# Mutating a minibinder against a probable maltose O-acetyltransferase

The target was a probable maltose O-acetyltransferase from Alteromonadales. The binding site lay near the beginning of its sequence, where exposed strand edges and adjoining loops offered backbone hydrogen bonds to a partner.

Target sequence: MSGISTFCGRVGGQTTPTLTIGDNVDIGWQNAFSVGRTITLEDDVRLAGRVFLAGFPGHPIDCERRAQGQSDDENQIGDIIIKRGAWLGTGVTVLGGVTIGEGAIIGAGSVVTKNIPAFSIAAGNPAKVVKYIKES

Starting minibinder, 72 residues: MRITIEFPPDSDTSVFVELVRDEDGDDALRMTVIFNGTPSSVVTIDITKDANVEFPGPDLDDDRPLRVRIED

Structure prediction before any mutation:
């Protein structure tokens, strides 16, 4: 882990927000994780600087409930799993409910809204698979 | 080193984590825990490997602790 990172637990739920970080994980500077239910970084994961893992949004979709300061809805909460050996570039954002597959590479500045297959390269907002890494 | 952080449920809790070196040159995690409230509570501790640390929750509520486990 390099530099300072910030981890916040969800307000408003009954669950215990849980962050699990595996062995040999490198987390770059100014990472932020919003832990809704679970965020899991498996072994050998590399996160560059300013990665944001958004497991909860903090506000409900209904604008009147949001104006009243109510918490987000349970169906807005999603687990985030970053599988073994994945590499997330600088400034990547990952939304709740997303699994980044083993050995996947996410291009800098991407916003990942859907699962990314193992051993692939994805980029963009929303991120799309642009290439598969040869697997032997 | 494996790390597990269990946040208090229904609590405005932030954890700031920094990797530091102790006097022997070994890695340690400096954790600053903020339980936001009136007043907010702030605790800072350096944690080495093979540790189980439990912080009382918001308003010193032992039923809603923040738990940190570090293991090899």
């Amino acid at each position: 882990m390099s530099g300072i990172s910030t981890f916040c637990g969800r307000v408003g739920g009954q669950t215990t927000p849980t962050l699990t970080i595996g062995d040999n994980v490198d987390i770059g500077w100014q990472n932020a994780f919003s832990v809704g239910r679970t965020i899991t970084l498996e072994d050998d994961v590399r996160l560059a600087g300013r990665v944001f893992l958004a497991g909860f949004p903090g506000h409900p979709i209904d604008c009147e409930r949001r104006a009243q300061g109510q918490s987000d809805d349970e169906n807005q909460i999603g687990d985030i799993i970053i599988k073994r050996g994945a590499w997330l570039g600088t400034g990547v954002t990952v939304l709740g409910g997303v699994t980044i597959g083993e050995g996947a590479i996410i291009g800098a500045g991407s916003v990942v809204t859907k699962n990314i297959p193992a051993f692939s390269i994805a980029a963009g907002n929303p991120a799309k698979v642009v290439k598969y890494i040869k697997e032997s | 080193m494996r790390i597990t952080i269990e946040f208090p449920p229904d609590s405005d809790t932030s954890v700031f984590v920094e990797l530091v070196r102790d006097e022997d040159g070994d890695d340690a995690l400096r954790m600053t825990v903020i339980f936001n409230g009136t007043p907010s509570s702030v605790v800072t501790i350096d944690i080495t490997k093979d540790a189980n640390v439990e912080f009382p929750g918001p308003d010193l509520d032992d039923d809603r602790p923040l738990r940190v486990r570090i293991e090899d």

All structures were computed, and each change in binding reflects a model's assessment of the interface, with nothing measured. Each mutant was made from, and compared with, the best design so far, called the reference.

## M1P/E6R

M1P/E6R was predicted to be advantageous and became the reference. Binder Pro1 lost methionine's backbone hydrogen bond to target Asp23, while Arg6, in the first strand, lay against target Thr16 as glutamate had. The hydrogen bond to target Gly12 passed from binder Asp10 to the backbone of Pro9. That shift may have helped, but neither mutation could be credited alone.

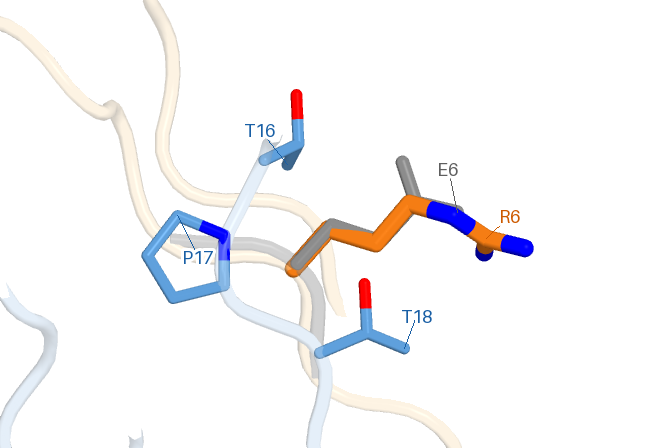
E6R near target Thr16, Pro17 and Thr18, with the old side chain gray, the new one orange and target residues blue. The close-ups each come from a single predicted structure, whose polar contacts are dashed; some don't hold up in repeat predictions, and the text doesn't count them.

## V15W

The model predicted V15W to be severely damaging. Valine had paired its backbone in the binder's second strand with target Phe7, but the mutant could not be placed reliably. The bulky indole probably did not fit beside the paired strands.

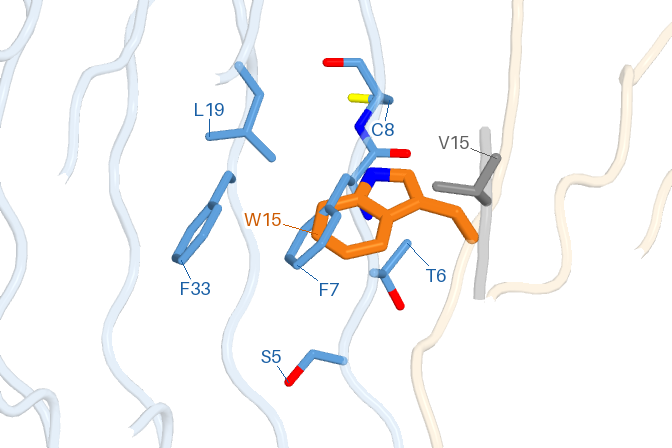
V15W laid onto the reference pose, near target Ser5 to Cys8, Leu19 and Phe33.

## D12G/F16M/E18R

These mutations were predicted to be damaging. In the second strand, binder Met16 kept phenylalanine's contact with target Ile4 but lost Thr6, and Arg18 met Ile4 as glutamate had. Binder loop residue 12 stayed peripheral. Added loop flexibility or the reversed charge might have mattered as much as the lost contact.

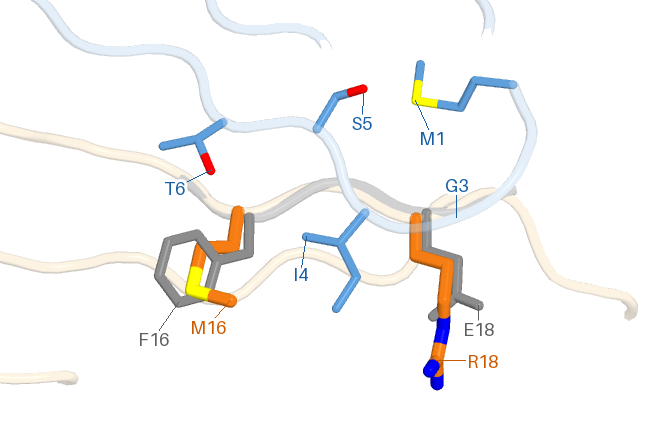
F16M and E18R near target Met1 and Gly3 to Thr6.

## R2K/I3H/T4Y

Heavy damage was predicted for R2K/I3H/T4Y, which left no dependable binding mode. Binder Arg2 had formed a salt bridge with target Asp43, binder Ile3 had paired with target Ile21, and binder Thr4 had made little contact. Replacing all three may have unsettled the first strand.

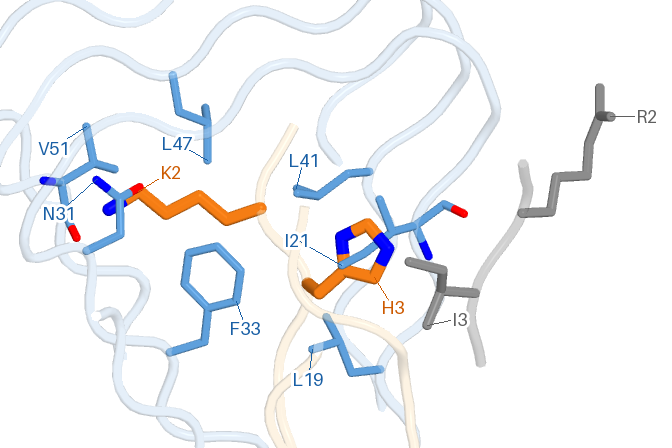
I3H and R2K laid onto the reference pose, near target Leu19, Ile21 and Phe33.

## F7T/D10V

F7T/D10V was strongly damaging in the prediction, and its placement was uncertain. The binder's Phe7, in a loop, had nestled among target Phe7, Cys8, Gly9, Pro17 and Val35, whereas binder Asp10 only grazed target Val11. Removing the ring seemed the likelier cause, since threonine cannot fill the same space.

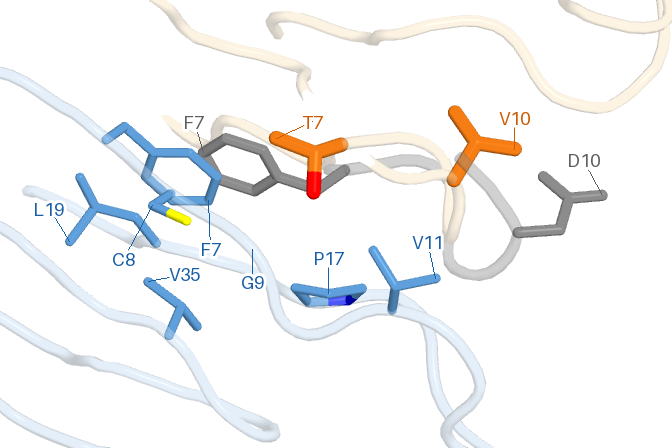
F7T and D10V near target Phe7, Val11, Pro17 and Val35.

## R6K/S14T/V17A

The predicted effect of R6K/S14T/V17A was damaging. Binder Lys6 still met target Thr16, and binder residue 14 remained marginal. Like valine, binder Ala17 touched target Met1 and Phe7 and paired with Ser5, while binder Leu29 gained contact with Met1. These contacts did not explain the decline.

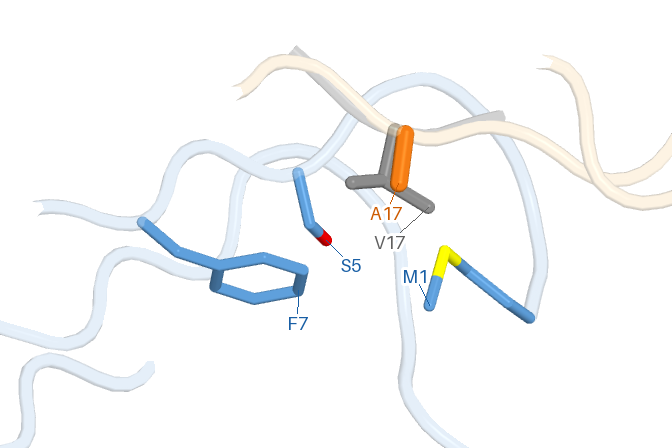
V17A near target Met1, Ser5 and Phe7.

## F7Y/D12N/F16V

This combination was predicted to be very damaging, with no reliable complex. Tyrosine added a hydroxyl to the binder ring lodged by target Pro17 and Val35, where a polar group may have been hard to accommodate. Valine also shortened the side chain that had covered target Ile4 and Thr6. Binder Asp12 had hardly engaged the target.

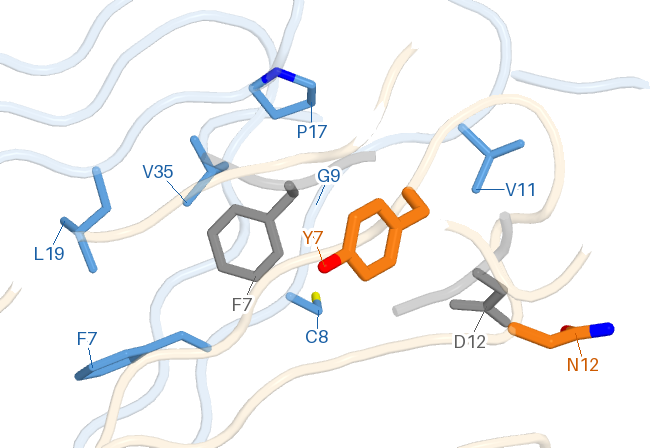
F7Y and D12N laid onto the reference pose, near target Phe7, Val11, Pro17 and Val35.

## I3N/T13Y/V17A

The model rated I3N/T13Y/V17A highly damaging and could not position it with confidence. The original residues had made backbone hydrogen bonds to target Ile21, Gly9 and Ser5, respectively. All three were beta-branched, a shape that favors strands, so their joint replacement may have weakened the pairing.

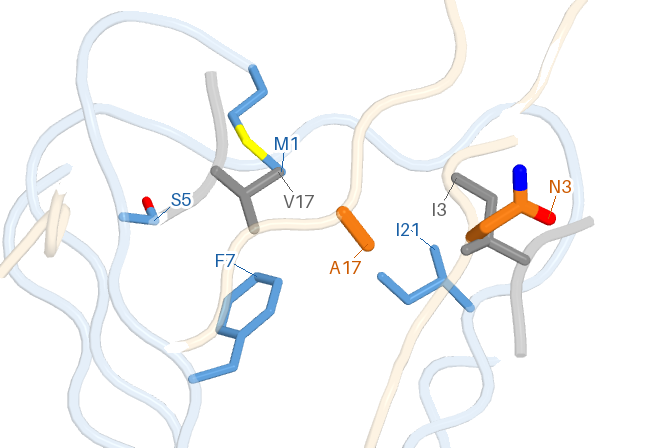
V17A and I3N laid onto the reference pose, near target Met1, Ser5, Phe7 and Ile21.

## I5L/V17I

I5L/V17I was predicted to be severely damaging, leaving the binding mode unresolved. Binder Ile5 had rested on target Phe7 and Leu19, and binder Val17 on target Met1 and the same Phe7. Both replacements remained hydrophobic, suggesting that shape mattered around this ring.

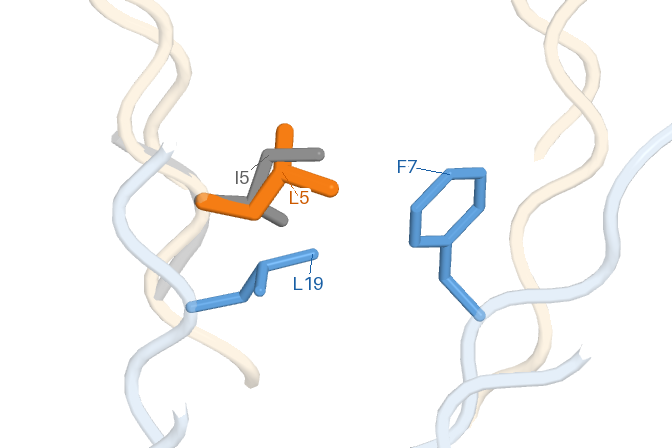
I5L near target Phe7 and Leu19.

## F7Y/T13V

A strongly damaging effect was computed for F7Y/T13V, with no trustworthy pose. Binder Phe7 and Thr13 had made backbone bonds to target Pro17 and Gly9. Valine resembles threonine in shape, so suspicion again fell on the tyrosine hydroxyl, although F7Y was never tested alone.

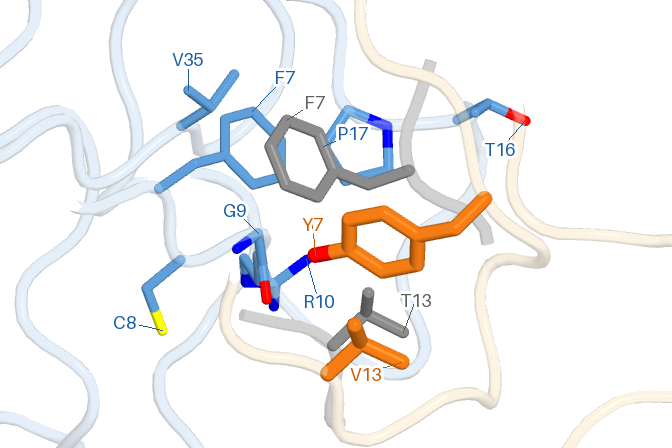
F7Y and T13V near target Phe7 to Arg10, Pro17 and Val35.

## R6Q

R6Q was predicted to be advantageous and was carried forward. Binder Gln6 kept arginine's contact with target Thr16 and added Thr18, while binder Arg2 gained a salt bridge to target Asp23. A shorter, neutral amide may have suited the two threonines better.

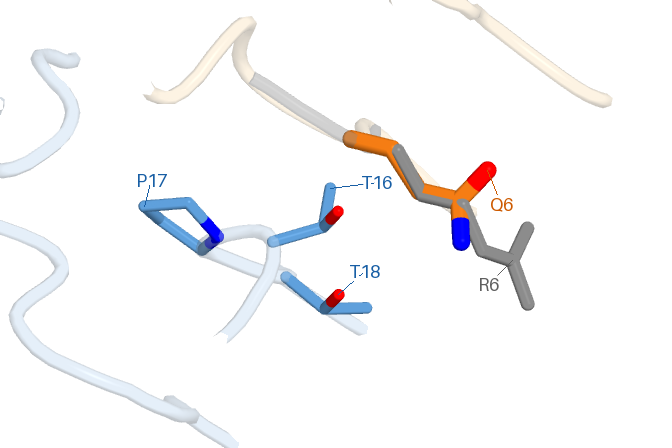
R6Q near target Thr16, Pro17 and Thr18.

## R2K/I5V/D12S

Against the new reference, R2K/I5V/D12S was predicted to be damaging. Binder Lys2 kept a backbone bond to target Asp23 but lost arginine's salt bridges to Asp23 and Asp43. Binder Val5 stayed paired with target Leu19 but no longer packed against it or Phe7, and binder Val15 also lost its packing on that ring. Residue 12 remained peripheral. Backbone pairing apparently could not make up for the missing side-chain contacts.

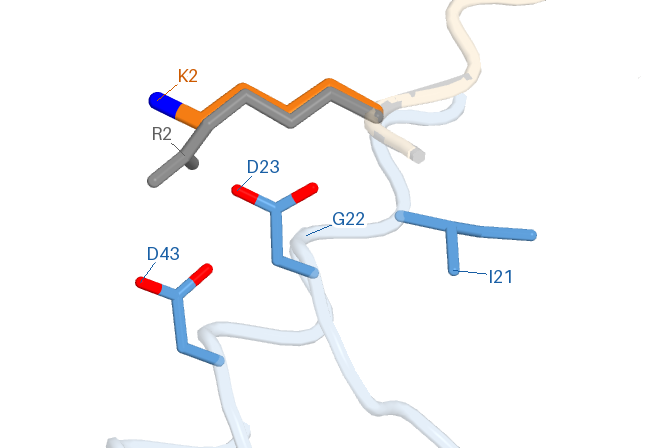
R2K near target Ile21, Gly22, Asp23 and Asp43.

## P1L/D10P

The prediction for P1L/D10P was very damaging, and no convincing complex emerged. Both binder loop residues had only skimmed the target, so their contacts offered no explanation. Proline at position 10 might have distorted the loop between the binding strands.

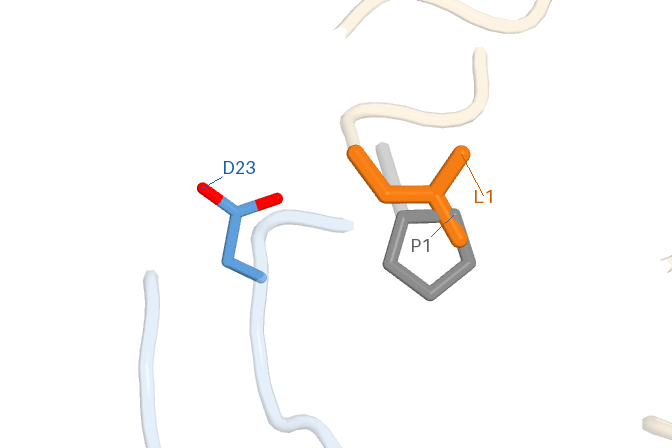
P1L near target Asp23.

## P9Q

P9Q was predicted to be severely damaging. Yet binder Gln9 kept the backbone bond to target Gly12, added hydrogen bonds to Gly13, Thr15 and Thr16, and lay against both threonines. The contacts did not account for the result; proline's restraint of the loop may have been worth more than the new bonds.

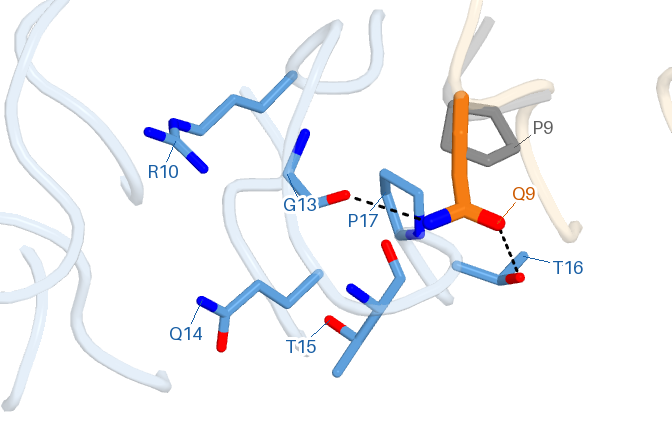
P9Q near target Arg10 and Gly13 to Pro17.

## F16Q/L19E

The model predicted F16Q/L19E to be advantageous, making it the reference. Binder Gln16 retained target Ile4 but gave up Thr6. Where leucine had made no steady contact, binder Glu19 lay against target Met1 and hydrogen-bonded to its backbone, possibly securing the end of the second strand. Binder Ser14 also settled against target Cys8.

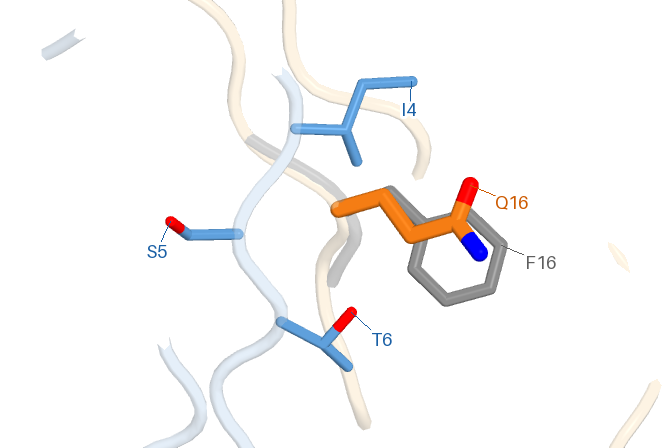
F16Q near target Ile4, Ser5 and Thr6.

## S11T/V17A/I34F

S11T/V17A/I34F was predicted to be advantageous and was retained. Binder Ala17 kept its contacts with target Met1 and Ser5 but lost Phe7, while binder Leu29 gained Met1. Packing of binder Gln6 on target Thr18 and of binder Val15 on target Phe7 disappeared. Binder residue 11 still only brushed target Val11, and residue 34, in the third strand, had no steady target contact before or after. The contacts left the gain unexplained, and V17A had also appeared in unfavorable combinations.

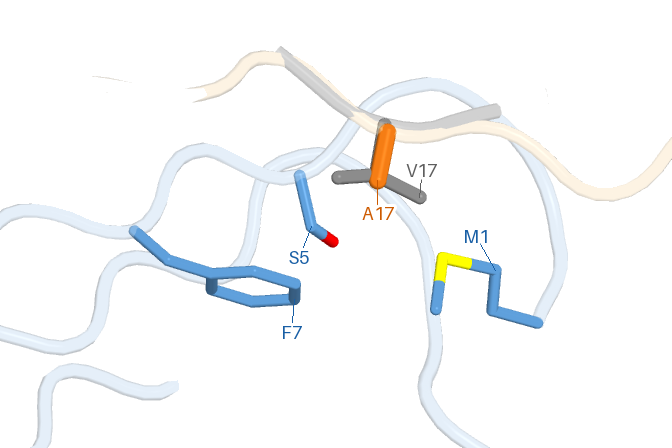
V17A near target Met1, Ser5 and Phe7.

## I5L/S14V/L29K

Heavy damage was predicted for I5L/S14V/L29K. Binder Leu5 kept target Leu19 but lost Phe7, binder Val14 only grazed target Cys8, and binder Lys29 let go of target Met1. Binder Glu19 also lost Met1 and Gln6 lost target Thr16, although binder Val15 regained Phe7. Looser packing across the site plausibly caused the decline.

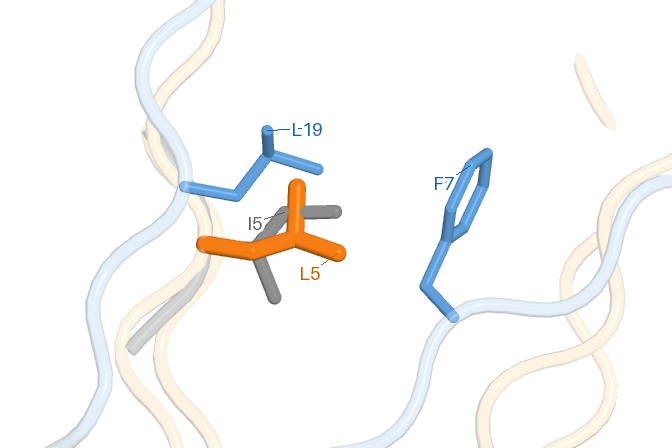
I5L near target Phe7 and Leu19.

## What the predictions favor

The best design was the S11T/V17A/I34F mutant, predicted to bind far better than the start. Altogether it carried M1P/E6Q/S11T/F16Q/V17A/L19E/I34F.

Final sequence: PRITIQFPPDTDTSVQAEEVRDEDGDDALRMTVFFNGTPSSVVTIDITKDANVEFPGPDLDDDRPLRVRIED

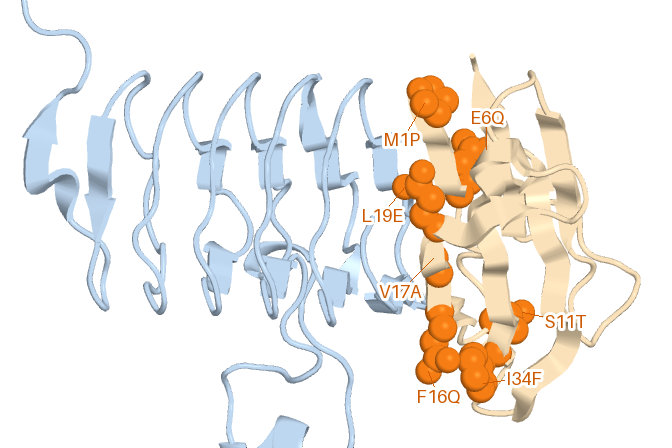
The final complex, with the target pale blue, the binder pale orange and side chains that differ from the start as orange spheres.

The predictions favor a binder that pairs along two target edges: binder residues 3, 5 and 7 with target Ile21, Leu19 and Pro17, and binder residues 13, 15 and 17 with target Gly9, Phe7 and Ser5. Along the first, they favor Arg2 beside the target's aspartates, Ile5 and Phe7 against its hydrophobic patch, and glutamine over arginine at position 6. Along the second, they favor a compact Val15 and, in the combinations tested, Gln16 on target Ile4, with Ala17, Glu19 and Leu29 around target Met1.

The clearest things to avoid are tryptophan at binder position 15 and glutamine in place of the loop's Pro9. Every mutant that altered Arg2, Ile3, Ile5, Phe7, Asp10 or Thr13 also fared worse, even with conservative replacements, although each carried more than one mutation.